Fitting a nanobody to a helical site on a Mesorhizobium transposase

The chemical problem at this site is that greasy and charged side chains share the same helical surface. Leucines, a methionine and a phenylalanine lie among glutamates, an aspartate and a lysine, so a binder has to cover hydrophobic patches without stranding the polar groups beside them. The target is a transposase from Mesorhizobium, possibly just one domain of it, and the binder is a 113-residue nanobody.

Target sequence: MPRNHVERLEEFREILVATRREGVRNVHHTRDAMRASGFQIGDGDGSSYGAKLKELQEEIEAVDRALEDEKRLALALERAAQPRRPIKPRIVKGT

Starting nanobody: DVQLVESGGGLVQPGGSLRLSCAASESLFRVFVMAWYRQGPGEQRELVAVIFGGGTPNYADSVKGRFTISRDNAKNMVYLLMSNLRPEDTAVYYCNRSPNGPWGQGTQVTVSS

Nothing here is measured at the bench: both the structures and the effects on binding are computed predictions. Residues are numbered sequentially along each chain, not by an antibody scheme. Every mutation is in the nanobody, and each mutant is built on the running best and compared with it.

The first mutant is R30Y, in CDR1, where the arginine lies against the target's Lys52 and forms salt bridges with Glu55 and Glu59. It outperforms the starting design in silico and becomes the running best. The tyrosine rests on Lys52 and Glu55 and hydrogen-bonds to Glu59, although the binder's Val31 loses touch with Lys52. A ring lying across the aliphatic parts of these side chains is apparently worth more than the ion pairs.

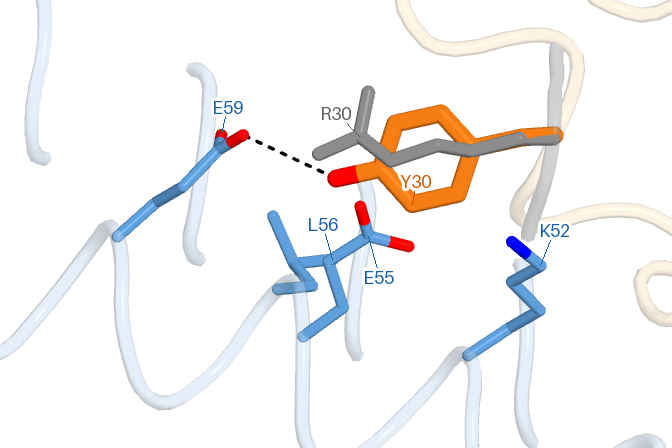
R30Y beside Lys52, Glu55, Leu56 and Glu59, with the old side chain gray, the new one orange and target residues blue. Dashes in these pictures mark polar contacts in a single prediction; the text counts only contacts that most of the models share.

Y59L replaces a CDR2 tyrosine that only grazes the target's Phe39. The change is predicted to be neutral and is not kept. Leucine makes the same glancing contact, so there is probably little to gain or lose.

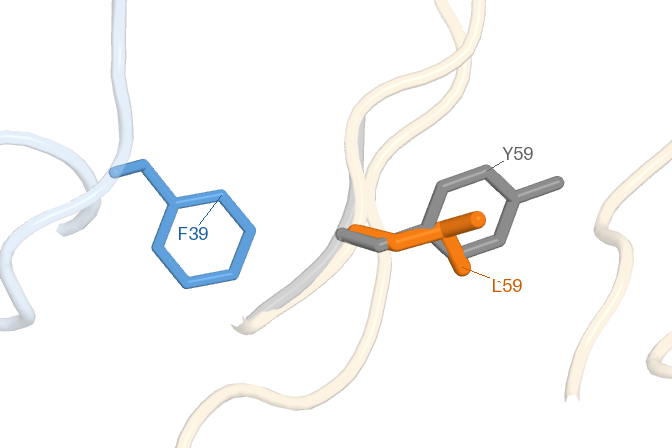
Y59L near the target's Phe39.

V33K alters a CDR1 valine that sits against the target's Val27 and Thr30 while its backbone hydrogen-bonds to Asn26. This is predicted to be severely damaging. The mutant has no reliable modelled pose, so its contacts cannot be read, but a long, charged side chain plausibly fits badly where a compact, nonpolar one was enclosed.

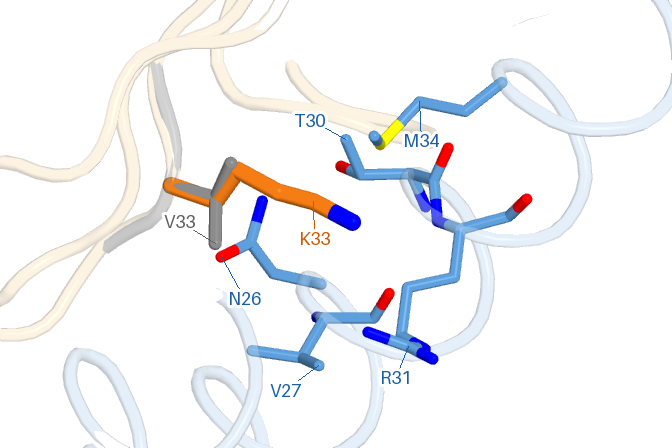
V33K laid onto the earlier design's pose, with the target's Asn26, Val27, Thr30, Arg31 and Met34.

Y30K exchanges the new tyrosine, with its packing on the target's Lys52 and Glu55 and its bond to Glu59, for a positive residue. It ranks worse, and tyrosine stays. Lysine makes salt bridges to Glu55 and Glu59 but gives up the packing, which again suggests that covering this patch matters more than matching its charge.

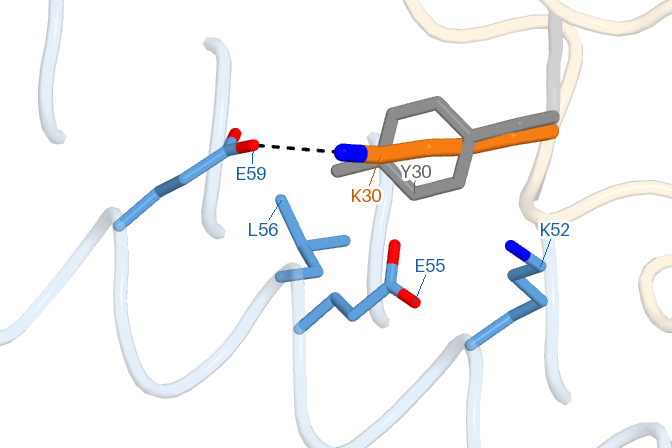
Y30K with the target's Lys52, Glu55, Leu56 and Glu59.

L28Y enlarges a CDR1 leucine that contacts the target's Leu16 and Thr19. The mutation is predicted to improve binding and is carried forward. Tyrosine keeps those contacts, extends to Leu56 and Glu59, and takes over the hydrogen bond to Glu59 from the binder's Tyr30. In CDR2, Thr56 now also touches the target's Gly44. The likely gain is a side chain that spans neighbouring helices, laying its ring on the leucines and offering its hydroxyl to a carboxylate.

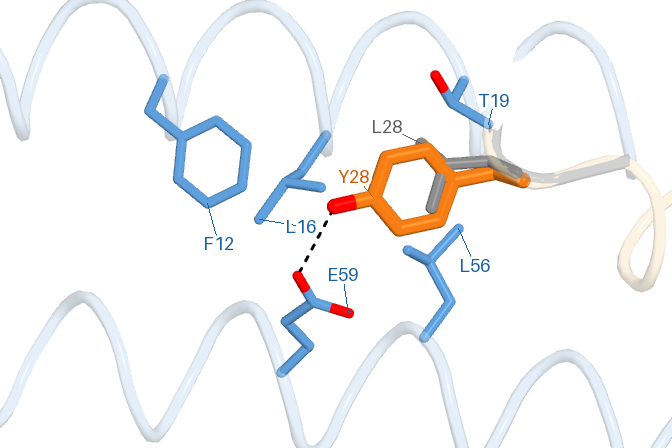
L28Y among the target's Phe12, Leu16, Thr19, Leu56 and Glu59.

T56S removes a methyl group from that CDR2 threonine, which in the running best touches the target's Gly44 and hydrogen-bonds to Ser48. It is predicted to be tolerated, without advantage, so threonine remains. Serine bonds to the Gly44 backbone instead, and one polar contact seems to stand in for the other.

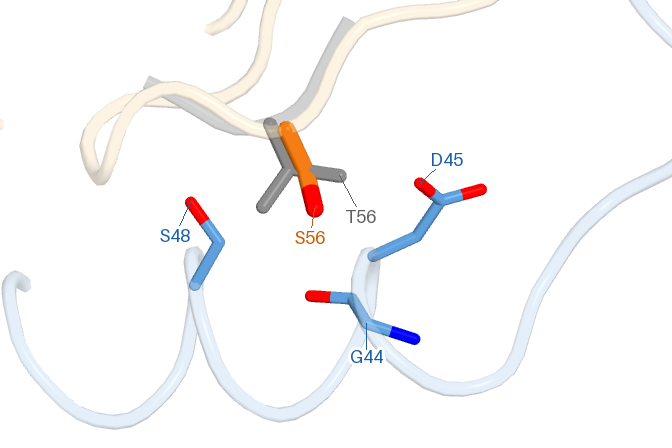
T56S next to the target's Gly44, Asp45 and Ser48.

F32L changes the CDR1 phenylalanine that lies along the target's Thr19, Glu22, Gly23 and Asn26. The mutant underperforms badly in silico. Leucine reaches only Asn26; elsewhere, the binder's Thr56 leaves Gly44 and its Asn58 gains a hydrogen bond to Asp45. A glycine leaves a shallow hollow on a helix face, and a flat ring probably fills the one at Gly23 as a branched side chain cannot.

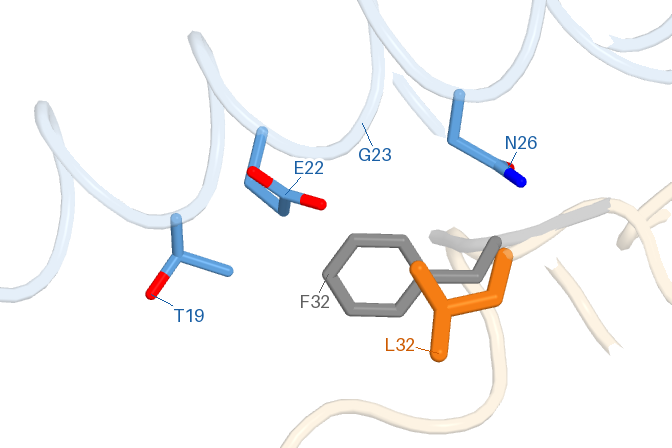
F32L against the target's Thr19, Glu22, Gly23 and Asn26.

Y59M returns to the tyrosine at the fringe of the target's Phe39. It ranks about level with the running best and is set aside. Methionine, like leucine, merely brushes the ring, consistent with a peripheral position.

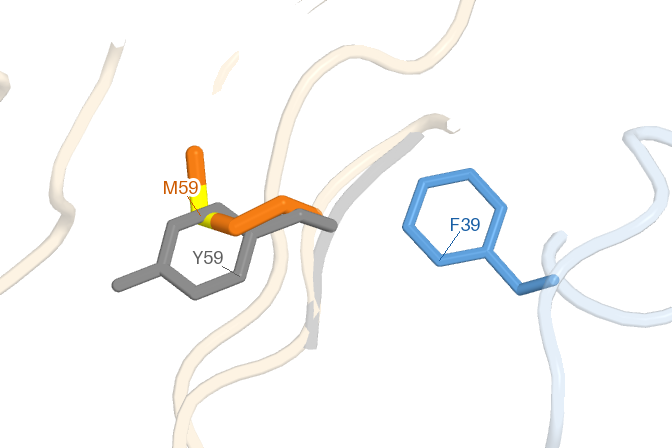
Y59M near the target's Phe39.

T56I puts a purely nonpolar side chain in place of the threonine that meets the target's Gly44 and Ser48. The predicted effect is neutral, and the running best stands. Isoleucine leans on Asp45 and Ser48, but the hydrogen bonds to Ser48 from the threonine and from the binder's Gly55 backbone are gone. New packing may roughly offset the lost polar contacts.

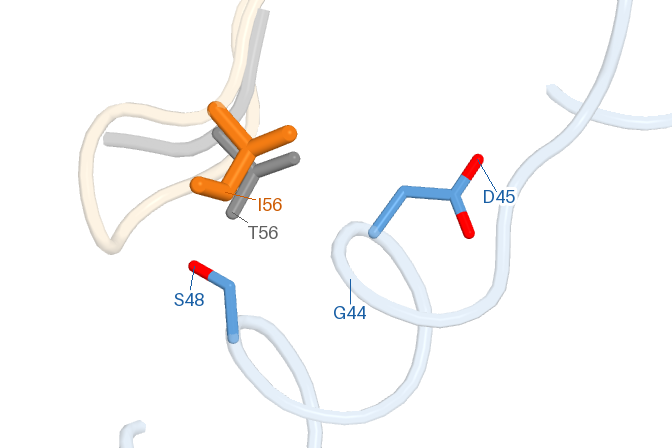
T56I with the target's Gly44, Asp45 and Ser48.

Y28I+V33E changes both the tyrosine spanning the target's Leu16, Thr19, Leu56 and Glu59 and the valine on Val27 and Thr30. The pair is predicted to be strongly deleterious. Ile28 holds the other contacts but loses Glu59, whose hydrogen bond returns to the binder's Tyr30. Glu33 retains the valine's contacts and adds a salt bridge to the target's Arg31, which the binder's Phe52 now touches too. Meanwhile, the binder's Gly55 and Thr56 lose their bonds to Ser48, and Thr56 leaves Gly44. Partly burying a charge at position 33 may be costly, as the lysine suggested, but the two mutations cannot be separated here.

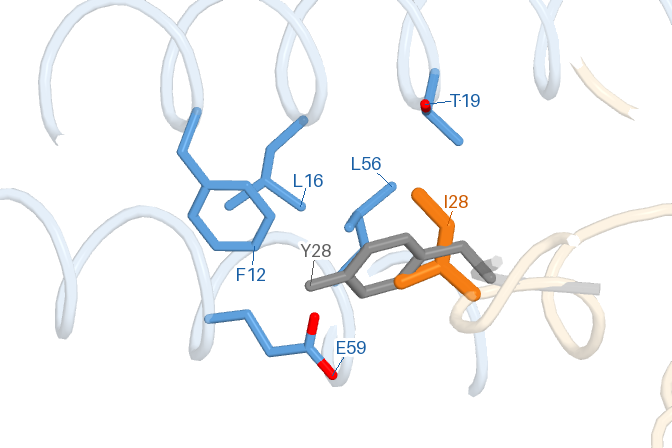
The Y28I mutation of the double mutant, with the target's Phe12, Leu16, Thr19, Leu56 and Glu59.

S98K lengthens a CDR3 serine that has no persistent contact with the target. Predicted binding is essentially unchanged, and the mutation is not adopted. Lysine forms a salt bridge with the target's Glu22, while the binder's Thr56 slips off Gly44. Glu22 already pairs with the binder's Arg97, so another positive partner may add little.

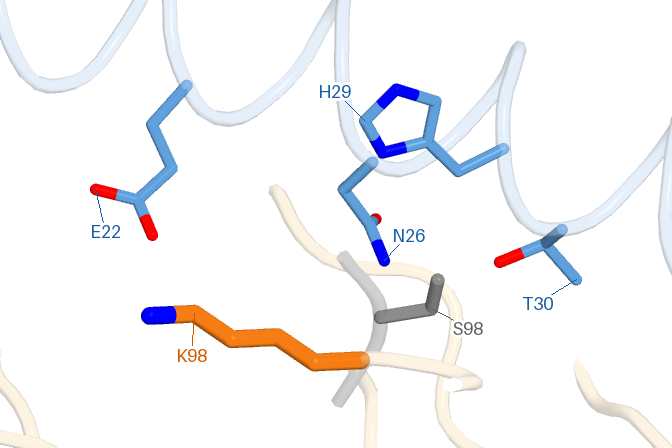
S98K near the target's Glu22, Asn26, His29 and Thr30.

V50L adds a carbon to the CDR2 valine seated on the target's Thr30 and Met34. It is predicted to impair binding, so valine is retained. Leucine keeps both contacts and reaches Phe39, yet the backbones of the binder's Gly54 and Gly55 lose their hydrogen bonds to Ser48. The extra bulk may prop the loop away from the target.

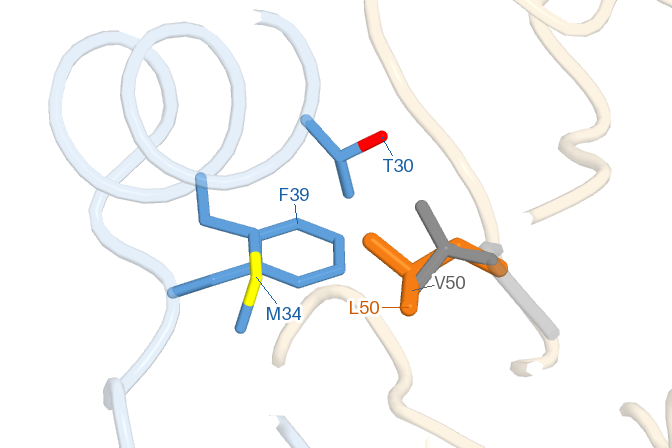
V50L with the target's Thr30, Met34 and Phe39.

T56H+S98N combines a change to the threonine at the target's Gly44 and Ser48 with one to the noncontacting CDR3 serine. This mutant ranks better, and both mutations pass into the running best. His56 lies against Gly44 and Asp45, hydrogen-bonds to Asp45 and holds Ser48 through its backbone, while Asn98 makes no lasting contact. An imidazole that can both pack and bond to a carboxylate is an attractive explanation, but neither mutation is tested alone, so the credit belongs to the pair.

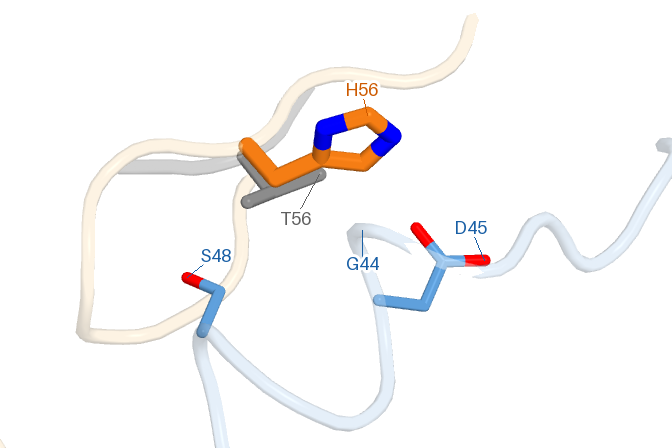
The T56H mutation of the double mutant, with the target's Gly44, Asp45 and Ser48.

Y30N puts a short amide where the tyrosine covers the target's Lys52 and Glu55. It underperforms in silico and is dropped. Asparagine touches only Lys52, and over in CDR2 the binder's Gly54, Gly55 and His56 lose their backbone bonds to Ser48. Reduced coverage fits the other results at position 30, and the distant losses hint at a shift in the whole pose.

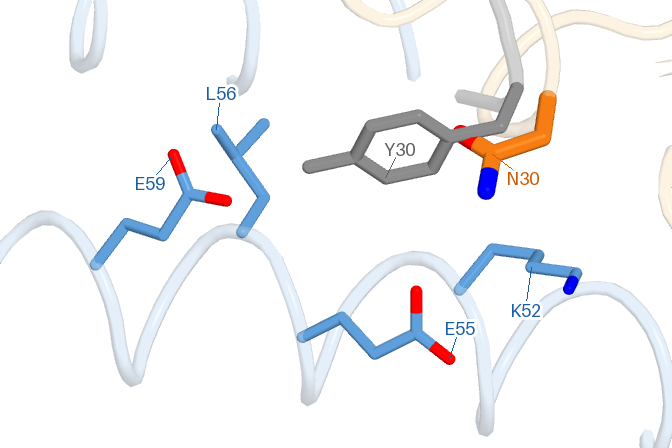
Y30N with the target's Lys52, Glu55, Leu56 and Glu59.

F32L now comes up in the background containing His56 and Asn98, again replacing the ring on the target's Thr19, Glu22, Gly23 and Asn26. Once more it ranks far worse. Leucine keeps only Asn26, and the binder's Tyr28 stops packing against Glu59. The same loss in two backgrounds strengthens the inference that this hollow needs the broad ring.

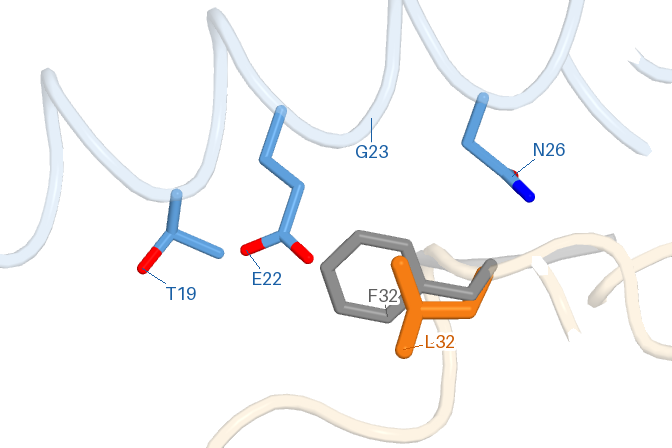
F32L in the newer background, with the target's Thr19, Glu22, Gly23 and Asn26.

V31L enlarges a CDR1 valine that touches the target's Leu56. It is predicted to be tolerated but no better, so valine stays. Leucine adds contacts with Thr19 and Gly23, and why these bring no benefit is not evident from the structure.

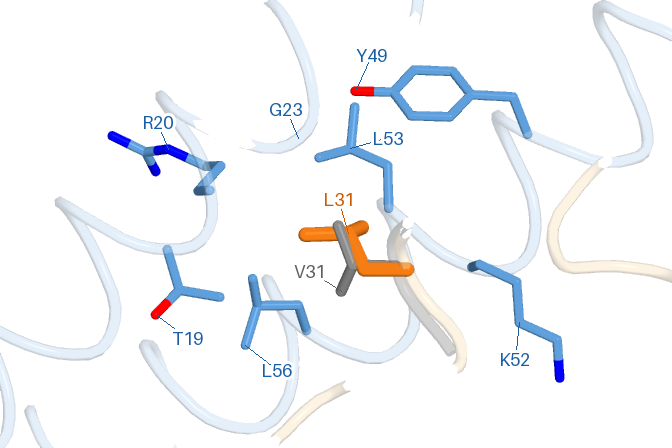
V31L among the target's Thr19, Arg20, Gly23, Tyr49, Lys52, Leu53 and Leu56.

The best design overall carries L28Y+R30Y+T56H+S98N. It ranks far better than the starting nanobody in silico, although its modelled interface is only moderately confident.

Final sequence: DVQLVESGGGLVQPGGSLRLSCAASESYFYVFVMAWYRQGPGEQRELVAVIFGGGHPNYADSVKGRFTISRDNAKNMVYLLMSNLRPEDTAVYYCNRNPNGPWGQGTQVTVSS

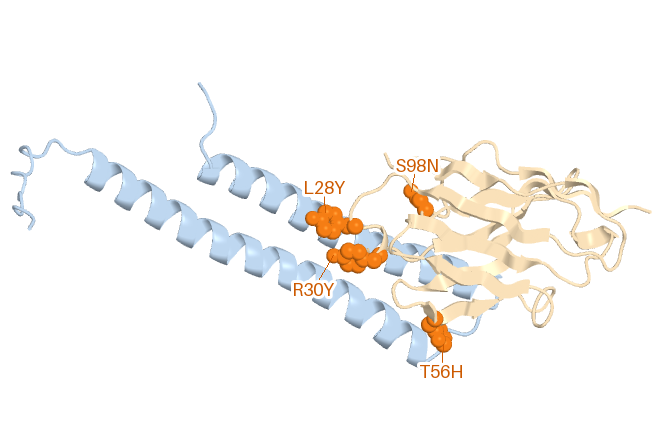
The whole final complex, with the target pale blue, the binder pale orange and side chains that differ from the start as orange spheres.

What the predictions favor against this target is, above all, an aromatic CDR1. Phe32 covers the helix face around the target's Gly23, Tyr28 reaches from Leu16 to Leu56 and bonds to Glu59, and Tyr30 lies over Lys52 and Glu55. In the middle of the site they favor compact nonpolar residues, with the binder's Val33 on Val27 and Thr30 and its Val50 on Thr30 and Met34. In CDR2 they favor a backbone held close to the target's Ser48, with His56 at Asp45, bearing in mind that histidine is supported only together with Asn98.

The rest of the modelled interface is never varied, so its preferences are unknown. It includes the binder's Leu47, Phe52, Asn58 and Ala60 around the target's Met34 and Phe39, Arg97 paired with Glu22, and Pro99 on His29 and Ala33. Binder positions 31, 59 and 98 accept the substitutions tried with little predicted effect. The models argue against leucine at position 32, a charge at 33, extra bulk at 50 and giving up the ring at 30. On this surface, an added salt bridge or a longer reach does not by itself improve predicted binding.